Minibinder edits against a Chloroflexota polymerase/histidinol phosphatase N-terminal domain-containing protein

The surface covered by the binder was made mostly of loops, where tryptophans and small hydrophobic side chains lay among acidic residues and arginines. It belonged to a polymerase/histidinol phosphatase N-terminal domain-containing protein from Chloroflexota, and the binder was a largely helical, 65-residue miniprotein. All structures and binding outcomes here were computer predictions, not measurements.

Target sequence: MGFAVDLHTHTRHGSNCSYMEPRTLVSRALELGLDGVCITEHNASWEEEALKVLVEGTSLQLFAGMEVSTEWGDVLVFGVDGAAPRTGAVEEVRRIVDESGGAMIAAHPFRRYSVAGVAIDVDEACRWPLLRFVDAAEVFNGISTRREVELAQEVLSRLGLRGVGGSDSHAPHTLGACYTRFDDPLAGVGDLVAALNSGRFRAVHPGMGLEF

Starting binder sequence: VLTIEISDDMDDEDIKFLMRFLLSKLYSGSGNKSEVKRLLKKLIKRQKKRNPPYVKFFIRFIRSR

The two are predicted to dock like this:
């Protein structure tokens, strides 16, 4: 059973690069049978009241977050009062998350592990500085290749770091490509943060037939 | 020895990866520090117009290394 949440999505409301209209995100999530969606914008976080209006009369839960750029890669942050920076040093982002009692997840940490004739290998990936600062990592990202997924699985297994799934959707047809199945229902960002800290979840990649 | 071919068709994510990769070489002390800094400056020039706040961050790291 469980509570299925797509932990990584972008809408046109808060992410300049997205073609996803918020109302379309809601209707697509319901069609897919998702129980929740995290909207993790680049430019501005959602207000909780606006999210409540979007899902009024439905069973869908929406959770506000942000995708923040750091010197070591992007992170998803949840449970931070609206002041999270769009770009910041990883230590500063960790401090902000800690002060708010939130959660911080490495977003697709190995999507681009090889470019222009250079690459990070599994040993370097295990020592990647970003991974020392996060509560979990996105082992399944909807845009990642099979090899990127395999590297992420290996690294997270070696480190004993928890893995989540998210689609990184920017358009309706990609929603739910990867998701996270929580053992318990979630109703609000506080429940999401507590669940991420509990480890009572599995990442799911339906397209590859994988769970983590 | 680092051989990195920076092309005009690389997207912003490719360039961000290269910046992080080169930053990791500065932190570990591996490779030629001057060559790493030179390559980072080249990438910074390319990206300065596209993502100025992110580029400013990397300038500080080059100077501290």
């Amino acid at each position: 059973m469980g509570f299925a949440v797509d932990l990584h999505t972008h809408t046109r409301h808060g992410s300049n690069c997205s073609y996803m209209e918020p109302r379309t995100l809601v209707s697509r999530a319901l069609e897919l049978g998702l129980d929740g969606v995290c909207i993790t914008e680049h430019n501005a976080s959602w207000e909780e009241e606006a999210l409540k209006v979007l899902v009024e009369g439905t069973s869908l839960q929406l959770f506000a977050g942000m995708e923040v750029s750091t010197e070591w890669g992007d992170v998803l942050v949840f449970g931070v009062d609206g002041a999270a920076p769009r770009t910041g040093a990883v230590e500063e982002v960790r401090r902000i998350v800690d002060e708010s009692g939130g959660a911080m997840i490495a977003a697709h940490p190995f999507r681009r592990y090889s470019v222009a004739g250079v690459a990070i290998d599994v040993d370097e990936a295990c020592r990647w500085p970003l991974l020392r600062f996060v509560d979990a990592a996105e082992v399944f990202n909807g845009i990642s290749t099979r090899r990127e997924v395999e590297l992420a699985q290996e690294v997270l297994s070696r480190l004993g770091l928890r893995g989540v799934g998210g689609s990184d959707s920017h358009a309706p047809h990609t929603l739910g490509a990867c998701y996270t199945r929580f053992d318990d229902p979630l109703a609000g960002v506080g429940d999401l943060v507590a669940a991420l800290n509990s480890g009572r979840f599995r990442a799911v990649h339906p397209g590859m037939g994988l769970e983590f | 020895v680092l051989t990195i071919e920076i092309s005009d068709d690389m997207d912003d994510e490719d360039i961000k990866f290269l910046m992080r990769f080169l930053l990791s070489k500065l932190y570990s002390g591996s490779g030629n520090k001057s060559e790493v800094k030179r390559l980072l400056k080249k990438l910074i020039k390319r990206q300065k117009k596209r993502n100025p706040p992110y580029v400013k961050f990397f300038i500080r790291f080059i100077r501290s290394r």

At the start, the binder's first helix ran from the target's Arg112–Ile120 stretch across to its Glu71, Trp72 and Trp128. Aromatic residues of the binder's third helix met the target's Ser69, Glu71 and Ala89. Each design was made from, and compared with, the best design so far, called the template. Initially this was the starting binder.

S24W, in the first helix, left predicted affinity about the same. The binder's Ser24 had rested against the target's Trp72 and Trp128, and tryptophan kept these while reaching Glu124, Arg127 and Pro129. Elsewhere, the binder's Glu5 gained a backbone hydrogen bond to the target's Ala116, and the binder's Phe17 left the target's Ser114. There was evidently room for a large ring but no net benefit, and the edit was not kept.

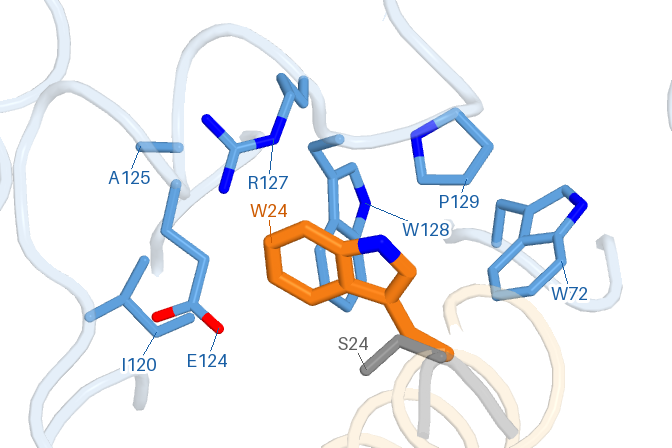
S24W, with the old side chain in gray, the new one in orange and target residues, including Trp72 and Trp128, in blue. The close-ups each come from a single predicted structure, whose polar contacts are dashed; a bond that most other predictions lack is treated as absent in the text.

With R20Y, also in the first helix, predicted affinity decreased sharply. The binder's Arg20 had lain against the target's Glu71, Trp72, Gly73 and Trp128. Tyrosine gave up Glu71, touched Arg112 and hydrogen-bonded to the backbone of Thr70, while the whole binder shifted. A rigid, neutral ring may have been a poor substitute for a flexible cation beside an acidic, aromatic patch. The template kept arginine.

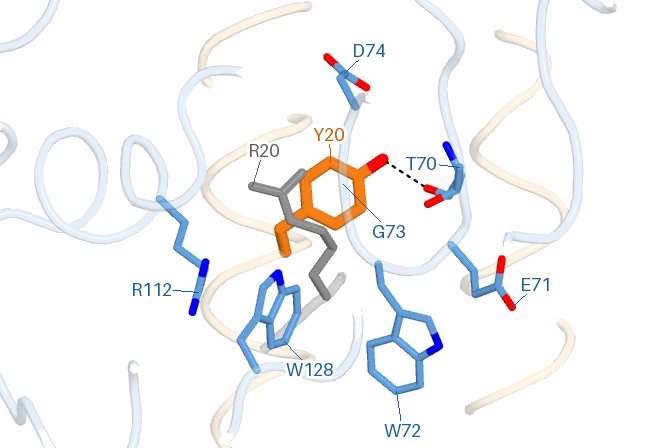
R20Y with the target's Thr70, Glu71, Trp72, Arg112 and Trp128.

F17L brought a large decrease in predicted affinity and was dropped. From the first helix, the binder's Phe17 had covered the target's Arg112, Tyr113, Ser114, Val115 and Ile120. With leucine, the binder could not be placed reliably, so there were no new contacts to compare. Leucine is hydrophobic too, which suggested that this loop needed the breadth or flatness of the ring.

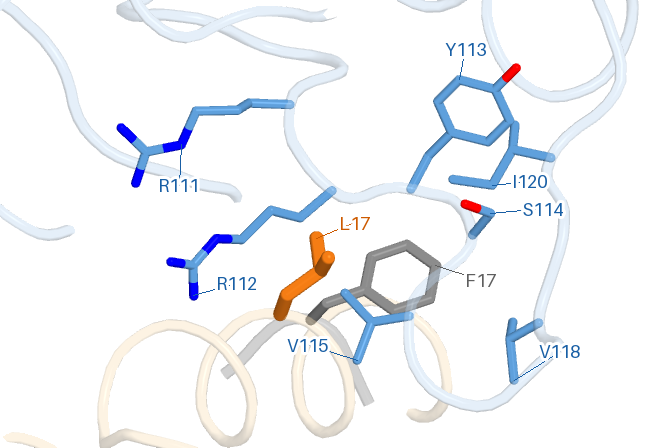
F17L beside the target's Arg112 to Val115 and Ile120.

Predicted affinity decreased steeply with Y54R, in the third helix. The binder's Tyr54 had leaned on the target's Ser69, and the arginine version yielded no trustworthy arrangement of the complex. So modest a contact hardly explained the loss, although the ring might also have supported the binder's own fold. Tyrosine stayed.

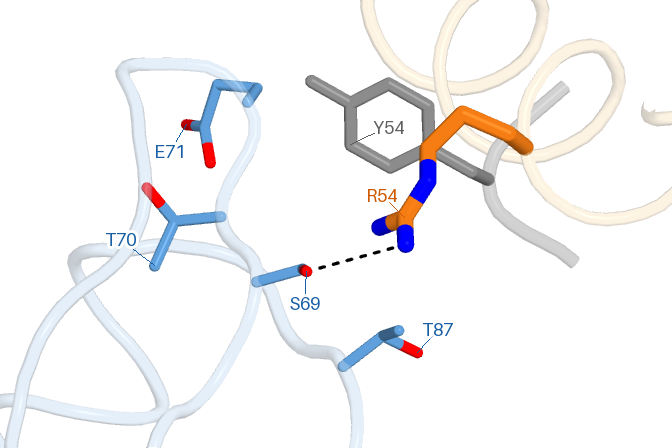
Y54R near the target's Ser69, Thr70, Glu71 and Thr87.

R20F decreased predicted affinity by a wide margin and was discarded. Where the binder's arginine had spanned the target's Glu71 to Gly73 and Trp128, phenylalanine left the binder's position uncertain. Like tyrosine, it removed both charge and flexibility, so either loss could have been responsible.

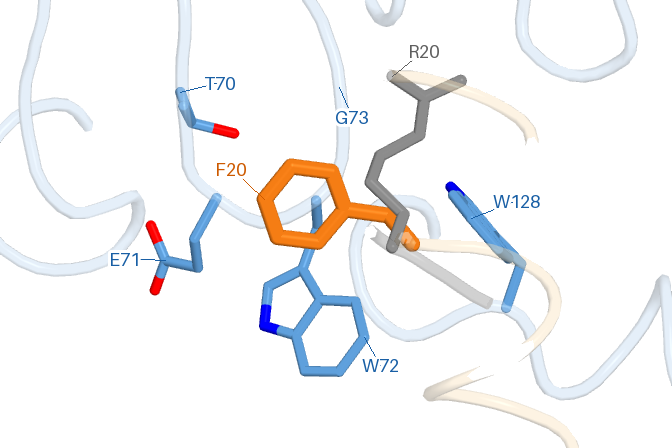
R20F with the target's Glu71, Trp72, Gly73 and Trp128.

After F21I, in the first helix, predicted affinity was essentially unchanged. The binder's Phe21 had sat on the target's Val118 and Ile120, whereas isoleucine touched Val118 and Trp128. The binder's Leu18 moved from the target's Ala116 to Val118, and the binder's Arg20 lost the target's Glu71. This hydrophobic patch seemed to accept an aliphatic side chain in an even trade, and the template was unaltered.

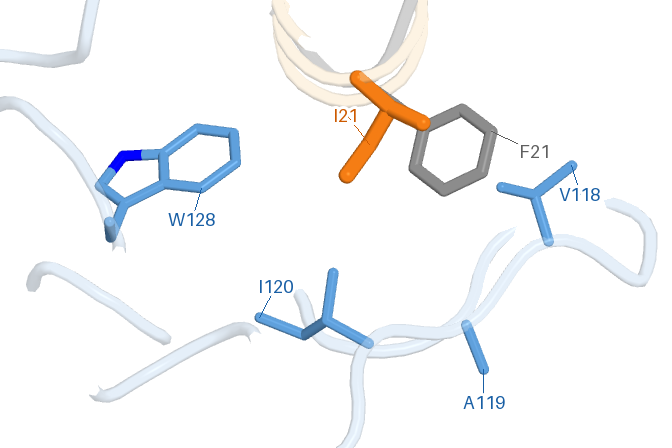
F21I among the target's Val118, Ile120 and Trp128.

E13R, near the beginning of the first helix, decreased predicted affinity. The binder's Glu13 had touched the target's Arg112, though it also lay near the like-charged Asp74. Arginine still touched Arg112 but placed a positive charge close to both it and Arg111. Repulsion from that pair probably cost more than was gained by removing the acid near Asp74, and the edit was not retained.

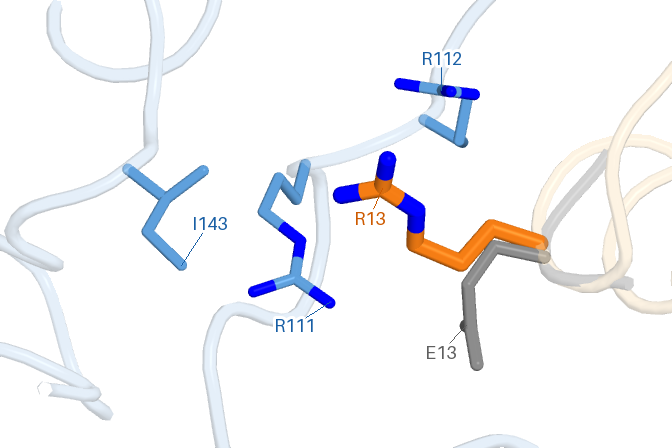
E13R next to the target's Arg111 and Arg112.

F21Y increased predicted affinity. Tyrosine lay on the target's Val118 and Ile120 just as phenylalanine had, so the contacts did not explain the gain. One possibility was that the ring preserved the hydrophobic fit while its hydroxyl suited a partly exposed edge. This design became the template, and Tyr21 was carried forward.

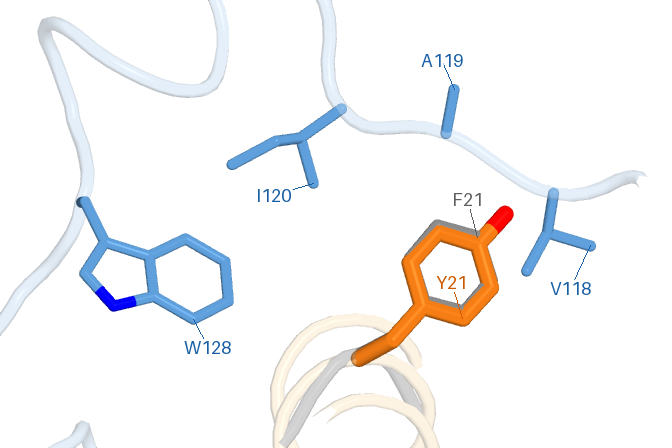
F21Y over the target's Val118 and Ile120.

A decrease in predicted affinity followed L23V, in the first helix. The binder's Leu23 had fitted against the target's Glu71 and Trp72, but the shorter valine only grazed Trp72. The binder's Arg65 gained a salt bridge to the target's Glu71, while the binder's Glu13 lost one that it made in this template with the target's Arg111. Valine probably lacked the reach to fill the site, and it was not adopted.

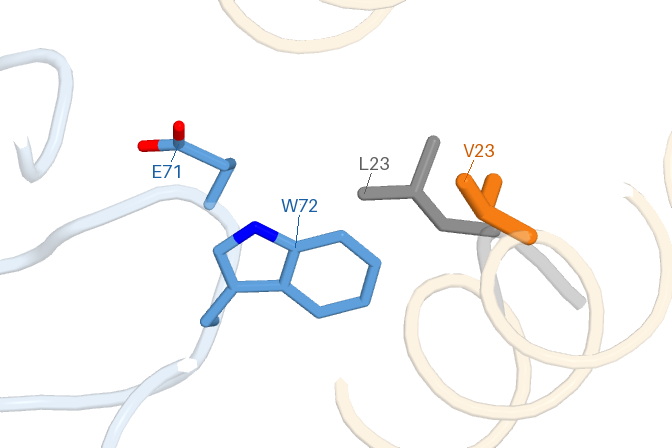
L23V beside the target's Glu71 and Trp72.

L23N decreased predicted affinity and was set aside. Asparagine, close to leucine in shape but polar, retained the target's Trp72 and lost Glu71. The binder's Tyr21 and Phe61 also came away from the target's Ile120 and Ala89, respectively. An amide was probably less suited than a hydrocarbon to lying against the tryptophan ring.

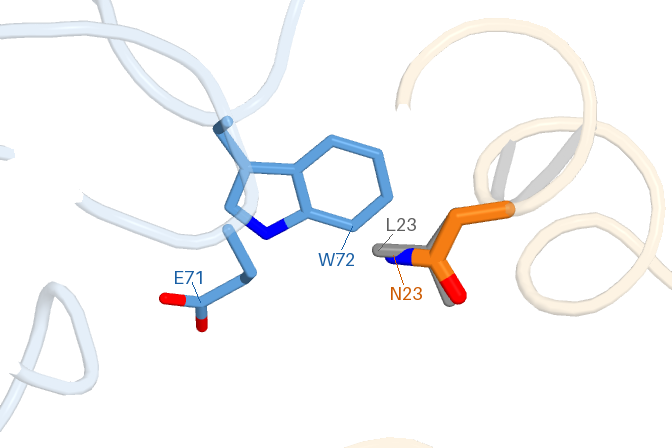
L23N with the target's Glu71 and Trp72.

With L23I, predicted affinity decreased greatly. Isoleucine met the target's Trp72 but not Glu71, and the binder's Phe57 lost the target's Ala89. Since isoleucine matches leucine in size and hydrophobicity, its branching next to the backbone may have spoiled the fit, though the contacts did not explain so large a drop. Leucine remained.

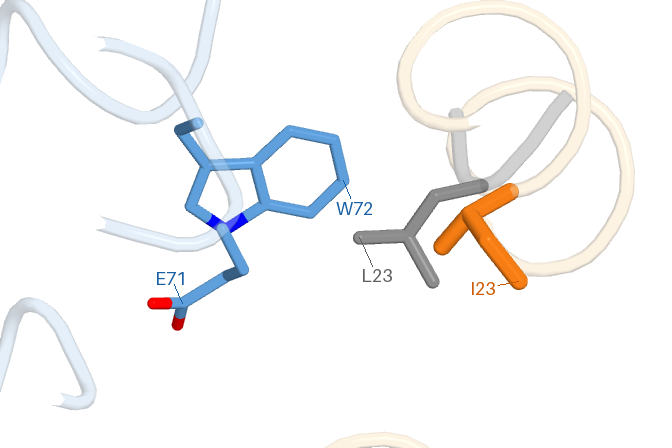
L23I near the target's Glu71 and Trp72.

Predicted affinity decreased with L23W. Despite its bulk, tryptophan touched only the target's Trp72 and gave up leucine's contact with Glu71. The binder's Glu13 parted from the target's Arg111 and Arg112, and the binder's Tyr21 from the target's Ile120. The large ring may have unsettled the helix along its length, and it was not kept.

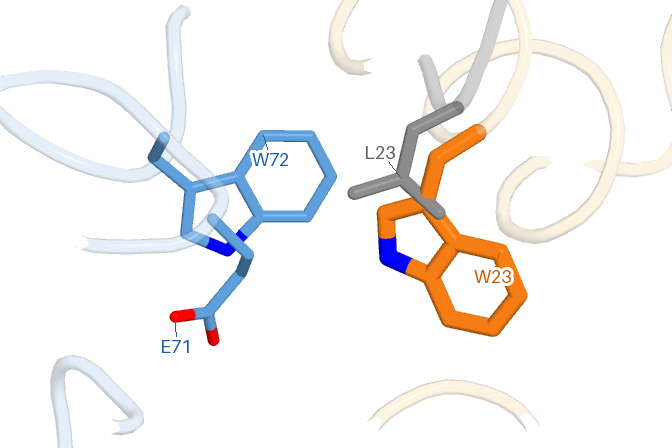
L23W alongside the target's Glu71 and Trp72.

F58W, in the third helix, produced a large decrease in predicted affinity. The binder's Phe58 had rested on the target's Glu71, and tryptophan kept that contact and added a hydrogen bond to its backbone. However, the binder's Leu23, Tyr54 and Phe57 lost the target's Glu71, Ser69 and Thr70, respectively. Despite some new contacts nearby, the bigger ring seemed to crowd its neighbors out of place. The template kept phenylalanine.

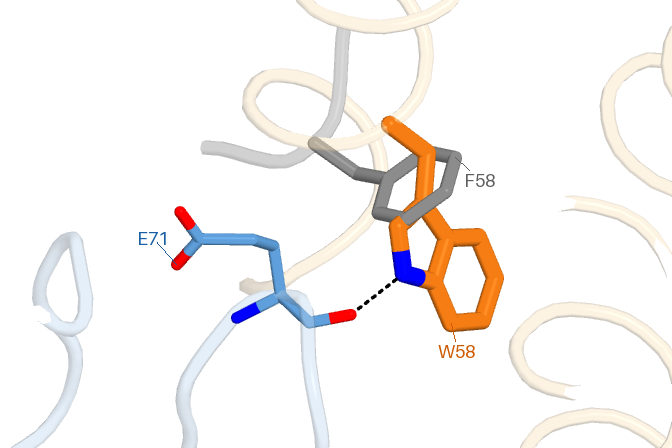
F58W at the target's Glu71.

K16R, in the first helix, made no appreciable difference to predicted affinity. The binder's Lys16 had only brushed the target's Ser69 and Asp74, whereas arginine formed a hydrogen bond with the former and a salt bridge with the latter. These bonds may have done little more than replace interactions with water, and the edit was not carried forward.

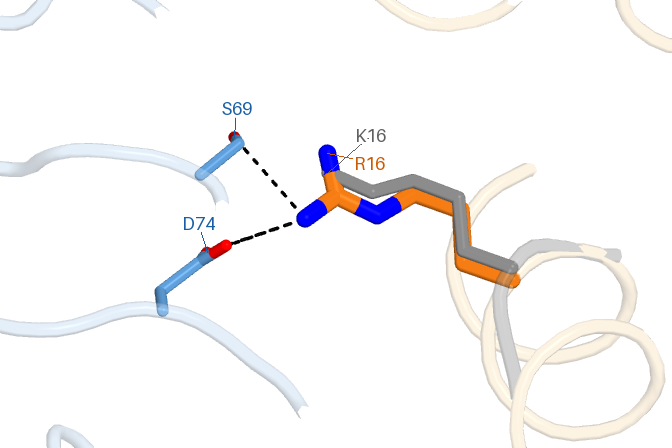
K16R with the target's Ser69 and Asp74.

Predicted affinity increased with P53E, in the third helix. The binder's Pro53 had made only glancing contact with the target's Thr87, while glutamate formed a salt bridge with the target's Arg86. The gain probably came from pairing with that charge, although removing proline could also have eased the helix backbone. This design, carrying Tyr21 and Glu53, became the template.

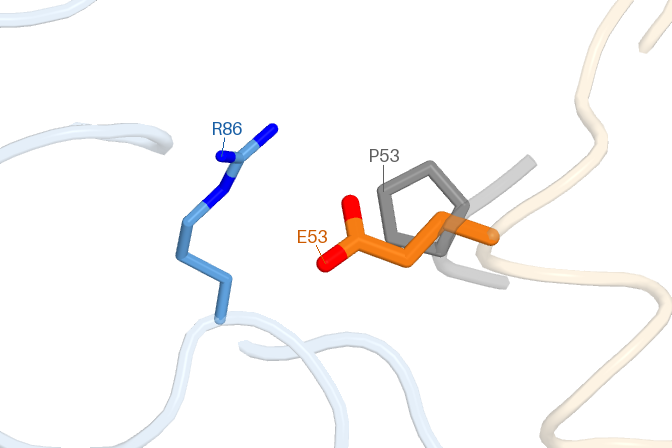
P53E beside the target's Arg86.

L23R decreased predicted affinity severely and was dropped. Arginine lay along the target's Glu71 and hydrogen-bonded to its backbone, but lost leucine's contact with Trp72. The other replacements had lost Glu71 instead, suggesting that leucine's advantage was a shape that met both target residues at once.

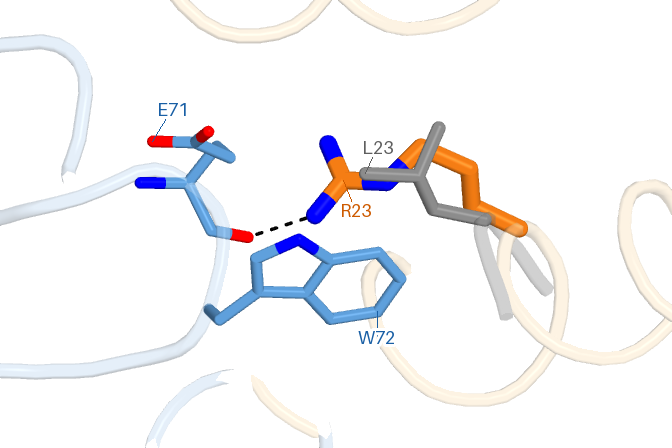
L23R next to the target's Glu71 and Trp72.

For F61H, in the third helix, the result was a decrease in predicted affinity. The binder's Phe61 had bridged the target's Glu71 and Ala89, and histidine held only Glu71. The smaller, more polar ring was probably a poorer cover for alanine's methyl group. Phenylalanine stayed in the template.

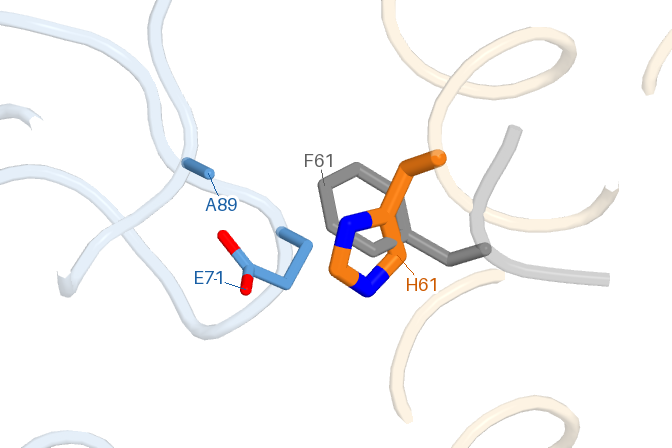
F61H with the target's Glu71 and Ala89.

R20Y, now made on the template with Tyr21 and Glu53, again decreased predicted affinity sharply and was not kept. This time tyrosine preserved arginine's contacts with the target's Glu71, Trp72, Gly73 and Trp128 and added a hydrogen bond to Asp74. The binder's Lys16 also gained bonds to the target's Ser69 and Asp74. The contacts did not explain the loss, which pointed once more to arginine's charge or flexibility.

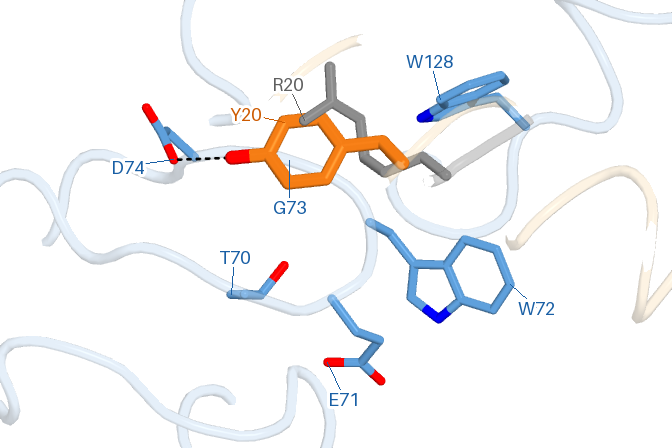
R20Y with the target's Glu71 to Asp74 and Trp128.

The best design overall combined F21Y and P53E. Its predicted affinity showed a large increase over the starting binder, and its interface was modelled with confidence.

Final binder sequence: VLTIEISDDMDDEDIKFLMRYLLSKLYSGSGNKSEVKRLLKKLIKRQKKRNPEYVKFFIRFIRSR

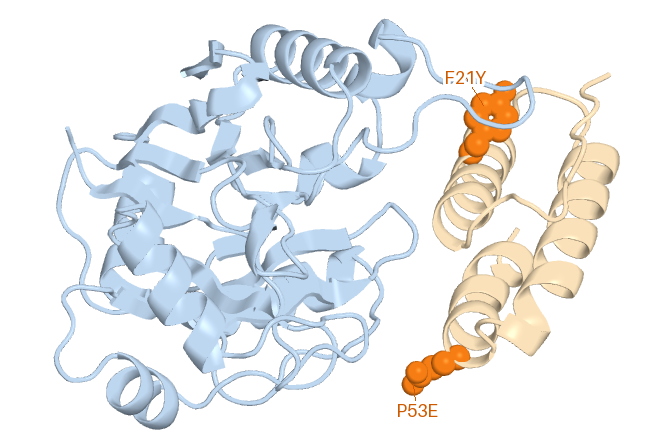
The final complex, with the target in pale blue, the binder in pale orange and the side chains that differ from the start as orange spheres.

Taken together, the predictions favored a binder whose first helix presented Phe17 to the target's Arg112–Val115 loop, Arg20 to the patch formed by the target's Glu71 to Gly73 and Trp128, and Leu23 to the target's Glu71 and Trp72. Binder position 21 suited a side chain with a hydrophobic body over the target's Val118 and Ile120, with tyrosine the best of those tried. In the third helix, the predictions favored keeping Tyr54, Phe58 and Phe61 near the target's Ser69, Glu71 and Ala89. The binder's Phe57 also made broad contact there but was never varied.

Where the target offered arginines, the predictions favored acids: the binder's Glu13 by the target's Arg111 and the binder's Glu53 by the target's Arg86. The binder's Asp11 and Asp14 paired with the target's Arg112, though neither was tested. Extra bulk at binder position 24 and arginine at 16 were tolerated without predicted benefit. The changes to avoid were a positive charge at binder position 13, leucine at 17, aromatic rings at 20, any of the tested replacements for leucine at 23, arginine at 54, a larger ring at 58 and a smaller, polar ring at 61.